# Side-chain replacements in an antibody Fv against a Brevundimonas DUF6894 protein

The site on this Brevundimonas DUF6894 domain-containing protein posed a mixed chemical problem: acidic loops and scattered arginines lay beside hydrophobic side chains from strands and a helix. An antibody had to cover the nonpolar surface while compensating the charged groups it removed from water.

The target sequence was: MPRFFFDISSDRAIRDDEGEDLADTETARDVAIRIAAELLPVHTRQLAQTGRVAIIVRDENGEIIHELECRLTTRSPGAGRH

The starting heavy chain (HC) and light chain (LC) variable domains were: VH: QVQLQESGPGLVKPSETLSLTCTVSGFSISGNSWHWVRQAPGKGLEWLGVIKSNDRPTYNTPFTSRLTISVDTSKNQFSLKLSSVTAADTAVYYCARYRFFLFIHWGQGTLVTVSS VL: EIVLTQSPDFQSVTPKEKVTITCRASQSVHVMLHWYQQKPDQSPKLLIKHASIRASGIPSRFSGSGSGTDFTLTINSLEAEDAATYYCQQKYNSQVTFGQGTKLEIK

The predicted pose of the binder on its target:
Amino acid sequence: MPRFFFDISSDRAIRDDEGEDLADTETARDVAIRIAAELLPVHTRQLAQTGRVAIIVRDENGEIIHELECRLTTRSPGAGRH
Amino acid sequence: QVQLQESGPGLVKPSETLSLTCTVSGFSISGNSWHWVRQAPGKGLEWLGVIKSNDRPTYNTPFTSRLTISVDTSKNQFSLKLSSVTAADTAVYYCARYRFFLFIHWGQGTLVTVSS
Amino acid sequence: EIVLTQSPDFQSVTPKEKVTITCRASQSVHVMLHWYQQKPDQSPKLLIKHASIRASGIPSRFSGSGSGTDFTLTINSLEAEDAATYYCQQKYNSQVTFGQGTKLEIK
Repeated sequence: MPRFFFDISSDRAIRDDEGEDLADTETARDVAIRIAAELLPVHTRQLAQTGRVAIIVRDENGEIIHELECRLTTRSPGAGRH
Repeated sequence: QVQLQESGPGLVKPSETLSLTCTVSGFSISGNSWHWVRQAPGKGLEWLGVIKSNDRPTYNTPFTSRLTISVDTSKNQFSLKLSSVTAADTAVYYCARYRFFLFIHWGQGTLVTVSS
Repeated sequence: EIVLTQSPDFQSVTPKEKVTITCRASQSVHVMLHWYQQKPDQSPKLLIKHASIRASGIPSRFSGSGSGTDFTLTINSLEAEDAATYYCQQKYNSQVTFGQGTKLEIK
């Protein structure tokens, strides 16, 4: 079963040196989505500062097979009226 | 369902080698990361090291000269050996599985006493 | 090495009170800080993951907060079964560290 690694990239990179054995790359993408769903609510400060949090999926060869990027864009209604 | 069970002698003499085995059931030991953690009586949790599938183990720095962690895939077991033990090594020893940044499965723990 | 320092080391508490335990990291761990509960003669049990997310089956009276270096575990309306020792944990550069523990006892 191939192994995939799930790095978290924001204002500080958190490298996954443990990895998970998963059936295929589609399963790894689904796991990355689940990781993002759990982590986004707790990364609000990093999103406010950098506008970006990413989950980077690597295979056993170190090749990036998925990059799940989460971006925050905000707009203040009425800012253009002044 | 993953289950982990520590086994080994409960009493070890000073200067000898403490040897424990963790038997894993409900999941293959291959392709996973397996940790040892200990807790001296009345004290906190102390991480000892990890072995990843087919990788070399990684040890907590103070233990690098005394600690060996190994895997026996044919028995679905991983093991701990701690050489030159003293009374300070008396503790409950836990094996644990680490997944998705978390210790999600723990063995029940086994007390090892170092005494003459 | 990242050192986790908990406060207090010990607290004697009354049922139904609010309890706050802190964990301070020697350098930023983002939200990768986890809380475990250990009842007497039992293995540790995951309580809060990623600073603020309750693990499956954990009662809503438990909550966590924080990011970076300062983290808090809160028990809202303590119950007698919450008498236990609580540990924070992180992993960085293949090294795992635990806080020294906070023991809660019922008055």

All structures and binding changes described here were computational predictions, not experimental observations. Numbering runs sequentially along each chain, and antibody residues carry an HC or LC label. Each variant was compared with the parent sequence, the best design up to that point, and was discarded unless stated otherwise.

## HC G31Q + HC S33Y + HC H35N + LC M32L

HC G31Q + HC S33Y + HC H35N + LC M32L was predicted to weaken binding. In the parent sequence, HC Ser33 hydrogen-bonded to target Glu18, and LC Met32 lay against target Ile8 and Ile14. The variant could not be placed reliably. Tyrosine may have crowded target Glu18, but no replacement was isolated.

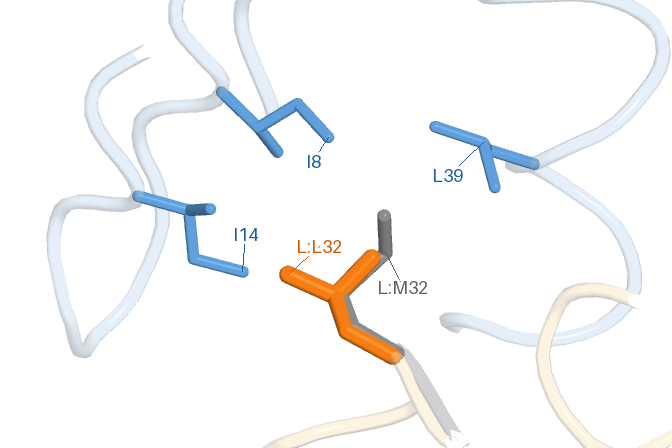
LC M32L is overlaid on the earlier design's pose near target Ile8, Ile14 and Leu39, with the old side chain gray, the new one orange and target residues blue. Dashes in these pictures mark polar contacts in a single prediction; the text follows the consensus of the predictions, so the two can differ.

## HC G31S + LC H30E

HC G31S + LC H30E gave a predicted gain and became the parent sequence. In CDR-L1, LC Glu30 kept the histidine's contacts with target Arg12 and Ile14 and added hydrogen bonds to target Ser10 and the Arg12 backbone. HC Ser31 only grazed the target, so the carboxylate, a good hydrogen-bond acceptor, seemed the likelier contributor, although neither replacement was tested alone.

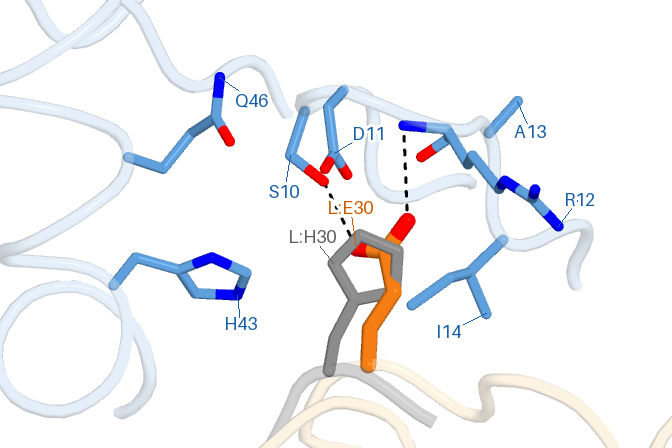
LC H30E is shown with target Ser10, Arg12, Ile14 and His43.

## LC Y92E

With LC Y92E, the modelled interaction became much stronger. The CDR-L3 tyrosine had made no persistent contact, whereas glutamate formed a salt bridge with target Arg12. Giving an idle position a complementary charge probably explained the gain, and the replacement was carried forward.

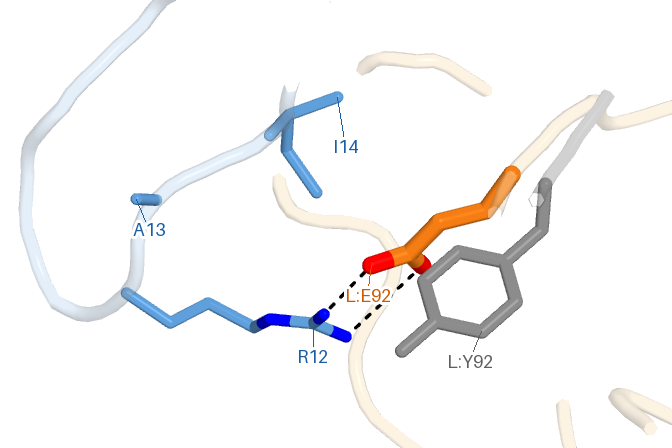
LC Y92E is shown with target Arg12, Ala13 and Ile14.

## HC Y98H + LC N93K

Predicted binding was reduced by HC Y98H + LC N93K. HC His98 stayed against target Glu18, as tyrosine had, and added a hydrogen bond. LC Lys93 bonded through its backbone to target Asp17, which asparagine had only brushed. These added contacts did not explain the loss.

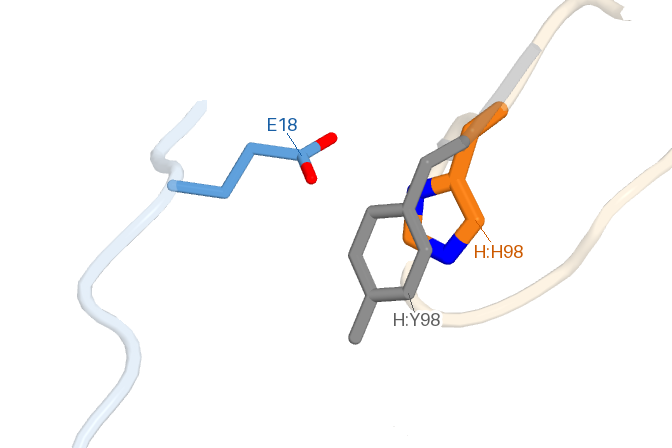
HC Y98H is shown beside target Glu18.

## LC V31F

The LC V31F variant was expected to be a weaker binder. Both side chains rested against Val42 and His43 on the target helix. The larger ring found no new partner and may have fitted that surface less comfortably than compact valine.

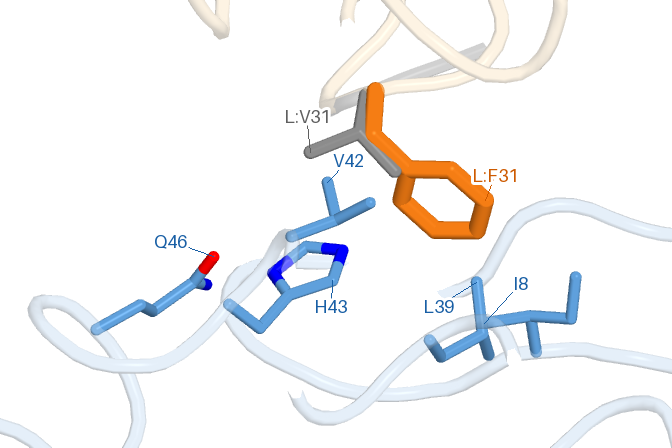
LC V31F is shown with target Leu39, Val42 and His43.

## HC S33E + HC N54Q + HC R99Y + LC Q27I

HC S33E + HC N54Q + HC R99Y + LC Q27I produced a large predicted loss. No dependable binding geometry emerged. HC Ser33 had hydrogen-bonded to target Glu18, while the other replaced residues made little or no contact. A carboxylate there could have repelled Glu18, though the combination left the cause uncertain.

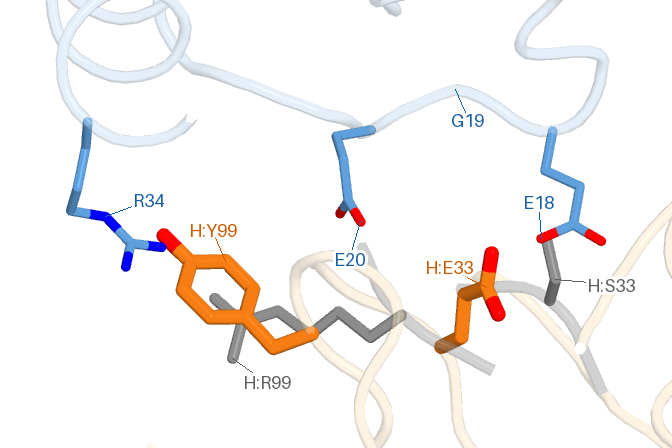
HC R99Y and HC S33E are shown with target Glu18, Gly19, Glu20 and Arg34.

## HC R99K

HC R99K was predicted to weaken binding. In CDR-H3, lysine settled against target Glu20, which arginine scarcely reached in the parent sequence, and HC Phe100 gained contact with target Ile35. With the charge conserved, the contacts offered no clear reason for the loss.

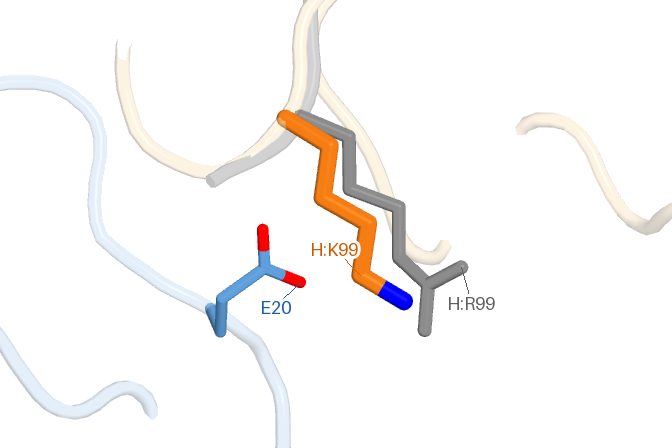
HC R99K is shown beside target Glu20.

## HC Y98H + LC S52A

HC Y98H + LC S52A left predicted binding essentially unchanged. Histidine again added a hydrogen bond to target Glu18, while LC Ala52, like serine, only skimmed target Val42. The new bond brought no evident benefit, perhaps because it merely replaced one to water.

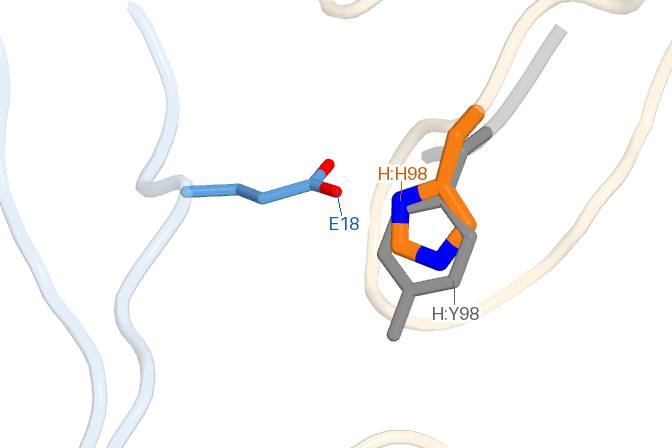
HC Y98H is shown with target Glu18.

## LC K91V

The modelled interaction became much weaker with LC K91V. LC Lys91 in CDR-L3 had formed salt bridges with target Asp17 and Glu18, and the variant had no reliable placement. Short, uncharged valine presumably left these adjacent carboxylates without their counter-charge.

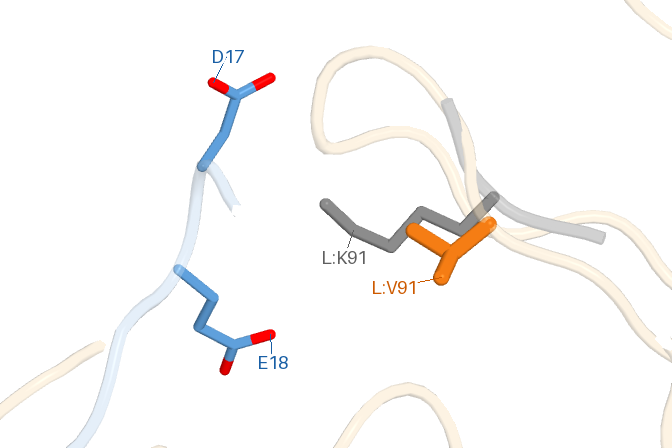
LC K91V is shown with target Asp17 and Glu18.

## HC K52G + HC Y98F + LC E30H + LC N93S

Predicted binding was sharply reduced by HC K52G + HC Y98F + LC E30H + LC N93S. HC Lys52 had hydrogen-bonded to the target Asp17 backbone, and LC Glu30 to target Ser10 and His43. The variant's geometry was uncertain, but disturbing polar anchors on both chains was a plausible cause.

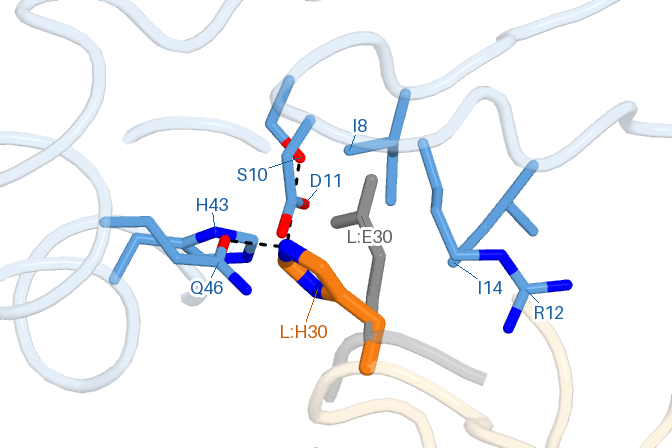
LC E30H is shown with target Ser10, Asp11, Ile14 and His43.

## HC K52R

HC K52R made little difference to predicted binding. Arginine in CDR-H2 exchanged lysine's bond to the target Asp17 backbone for bonds to the Glu18 and Gly19 backbone and a salt bridge with target Asp21. Both residues held a positive charge near target Arg3, and the two arrangements appeared roughly equivalent.

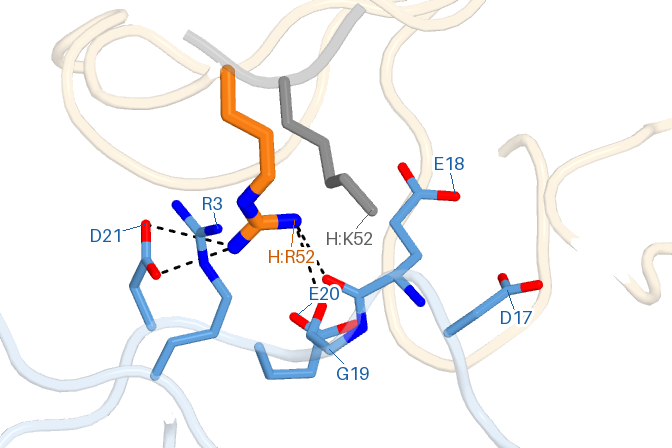
HC K52R is shown with target Arg3, Glu18, Gly19 and Asp21.

## LC V31A

LC V31A brought a predicted loss. Alanine still met target Val42 but lost valine's contact with target His43. Together with the phenylalanine result, this suggested that the position suited a side chain of intermediate size.

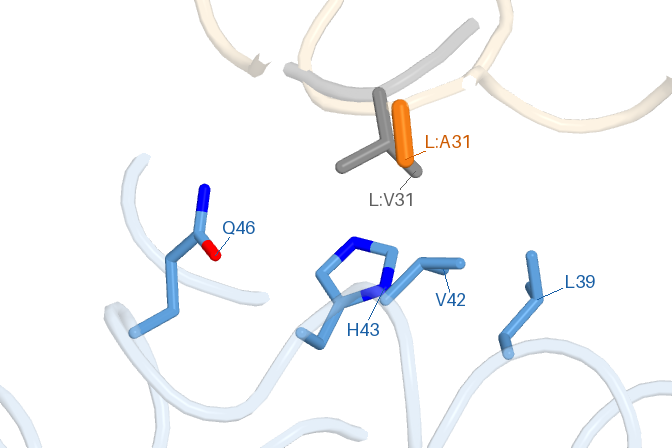
LC V31A is shown with target Val42 and His43.

## LC S52R

Predicted binding was about the same with LC S52R. Arginine lay more fully against target Val42 than serine had but formed no salt bridge, consistent with a tolerant CDR-L2 position at the interface rim.

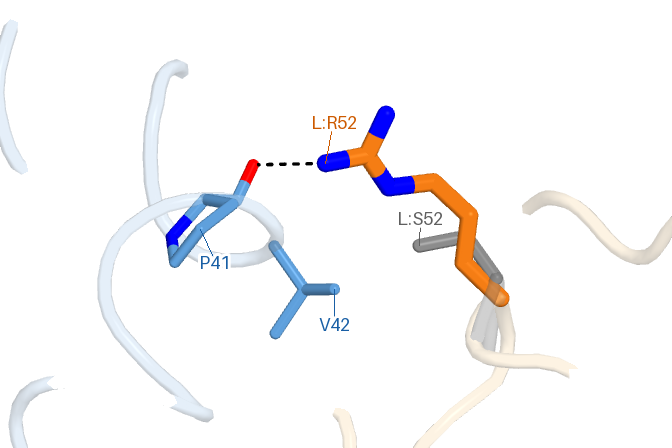
LC S52R is shown with target Pro41 and Val42.

## HC R99K + LC H50Y + LC N93K + LC S94F

The HC R99K + LC H50Y + LC N93K + LC S94F variant was expected to be a stronger binder and became the parent sequence. LC Tyr50 extended histidine's contact with target Leu39 to Glu38. LC Phe94 traded serine's side-chain hydrogen bond to target Asp17 for packing, and the backbones of LC Lys93 and Phe94 both bonded to that aspartate.

HC Lys99 made no lasting contact, while HC Phe100 shifted from target Glu20 and Val31 onto hydrophobic Phe6, Ile8 and Ile35. Better nonpolar burial may have driven the gain. No single replacement could be credited, and both new lysines had previously appeared in variants with predicted losses.

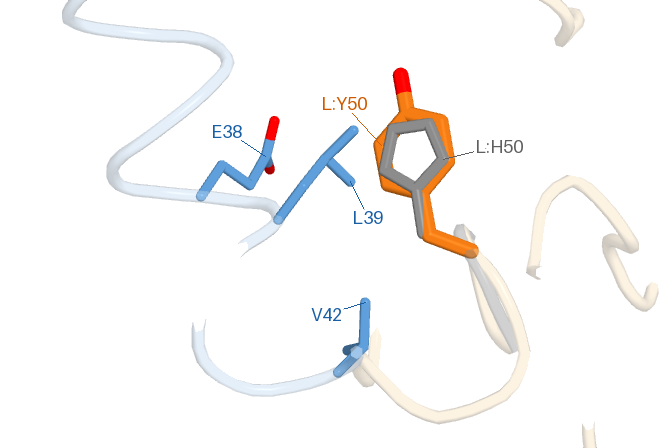
LC H50Y is shown with target Glu38, Leu39 and Val42.

## HC S33H + LC K49R

HC S33H + LC K49R was predicted to weaken binding greatly. LC Arg49 preserved the framework salt bridge with target Glu38. HC His33 lost serine's hydrogen bond to target Glu18 and bonded instead to the Gly19 backbone, which HC Lys52 released. HC Phe100 also left target Phe6 and Ile8, suggesting that added bulk had disturbed the surrounding fit.

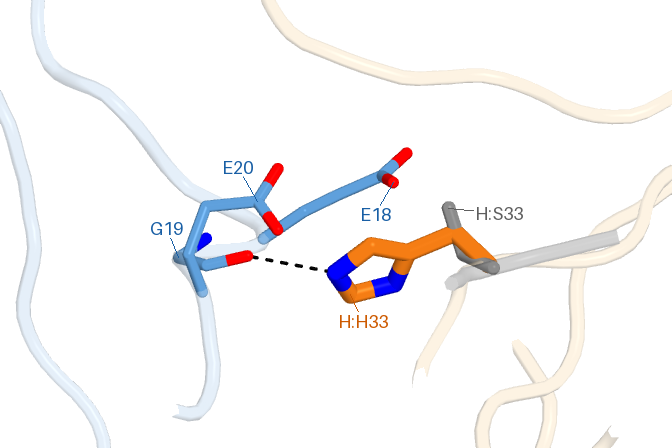
HC S33H is shown with target Glu18, Gly19 and Glu20.

## HC F100L

A large predicted loss followed HC F100L. Leucine gave up the contacts with target Phe6, Ile8 and Ile35, instead lying against target Glu20 and bonding to it through the backbone. HC Phe101 moved from target Ile14 to Phe6. The aromatic ring's reach and shape apparently mattered beyond hydrophobicity alone.

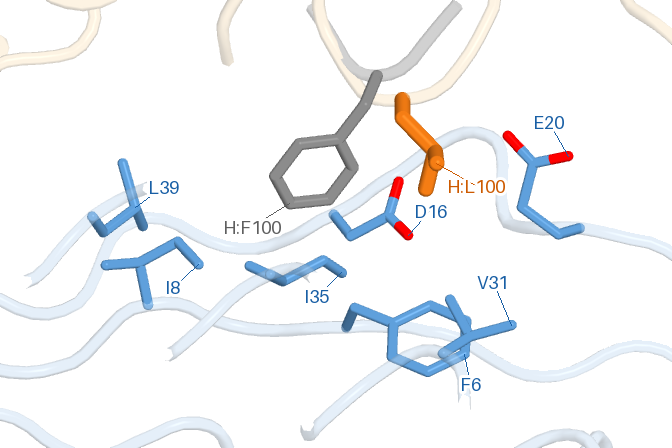
HC F100L is shown with target Phe6, Ile8, Glu20 and Ile35.

## HC S33N + LC S52F

With HC S33N + LC S52F, the modelled interaction became far weaker. HC Asn33 kept a hydrogen bond to target Glu18 and added others to Arg3 and the Gly19 backbone, while LC Phe52 pressed against target Val42. However, HC Asp55 lost its salt bridge with target Arg3, HC Lys52 its bond to target Gly19, and HC Phe100 its contact with target Ile8. The new interactions may have displaced better ones.

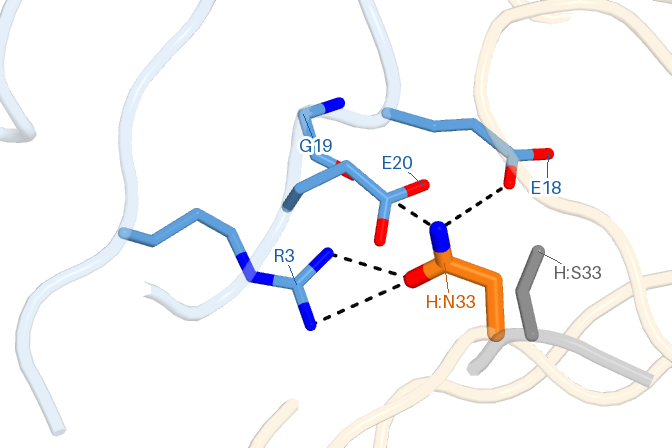
HC S33N is shown with target Arg3, Glu18 and Gly19.

## LC Y50M + LC F94R

LC Y50M + LC F94R strongly reduced predicted binding. Methionine retained contact with target Glu38 and Leu39, and arginine with target Asp17, though without a salt bridge. Elsewhere, HC His35 lost its hydrogen bond to target Glu18, and HC Phe100 left target Phe6 and Ile8. One or both aromatic rings may have helped seat the wider interface.

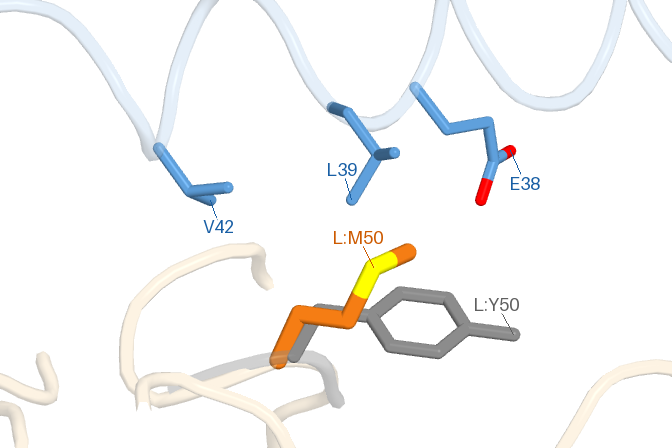
LC Y50M is shown with target Glu38, Leu39 and Val42.

## The resulting design

The best design combined HC G31S + HC R99K with LC H30E + LC H50Y + LC Y92E + LC N93K + LC S94F. It was expected to be a much stronger binder than the start, and its interface was modelled with confidence.

Its sequences were: VH: QVQLQESGPGLVKPSETLSLTCTVSGFSISSNSWHWVRQAPGKGLEWLGVIKSNDRPTYNTPFTSRLTISVDTSKNQFSLKLSSVTAADTAVYYCARYKFFLFIHWGQGTLVTVSS VL: EIVLTQSPDFQSVTPKEKVTITCRASQSVEVMLHWYQQKPDQSPKLLIKYASIRASGIPSRFSGSGSGTDFTLTINSLEAEDAATYYCQQKEKFQVTFGQGTKLEIK

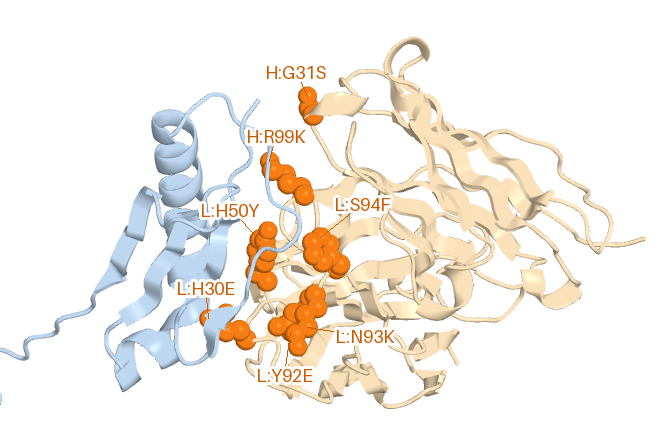
The final complex is shown with the target pale blue, the binder pale orange and side chains differing from the start as orange spheres.

The predictions favored charges matched to local partners: LC Lys91 at target Asp17 and Glu18, and LC Glu92 at target Arg12, despite the site's overall acidity. On the nonpolar surface, they favored aromatic HC Phe100 against target Phe6, Ile8 and Ile35, and medium-sized LC Val31 against the helix. Evidence from combined replacements also supported small, polar HC Ser33 at target Glu18, hydrogen-bonding LC Glu30, and aromatic LC Tyr50 and Phe94.

They argued against removing the charge of LC Lys91, exchanging HC Phe100 for leucine, resizing LC Val31 or enlarging HC Ser33. Extra contacts alone did not ensure a predicted gain, particularly when neighboring residues lost theirs.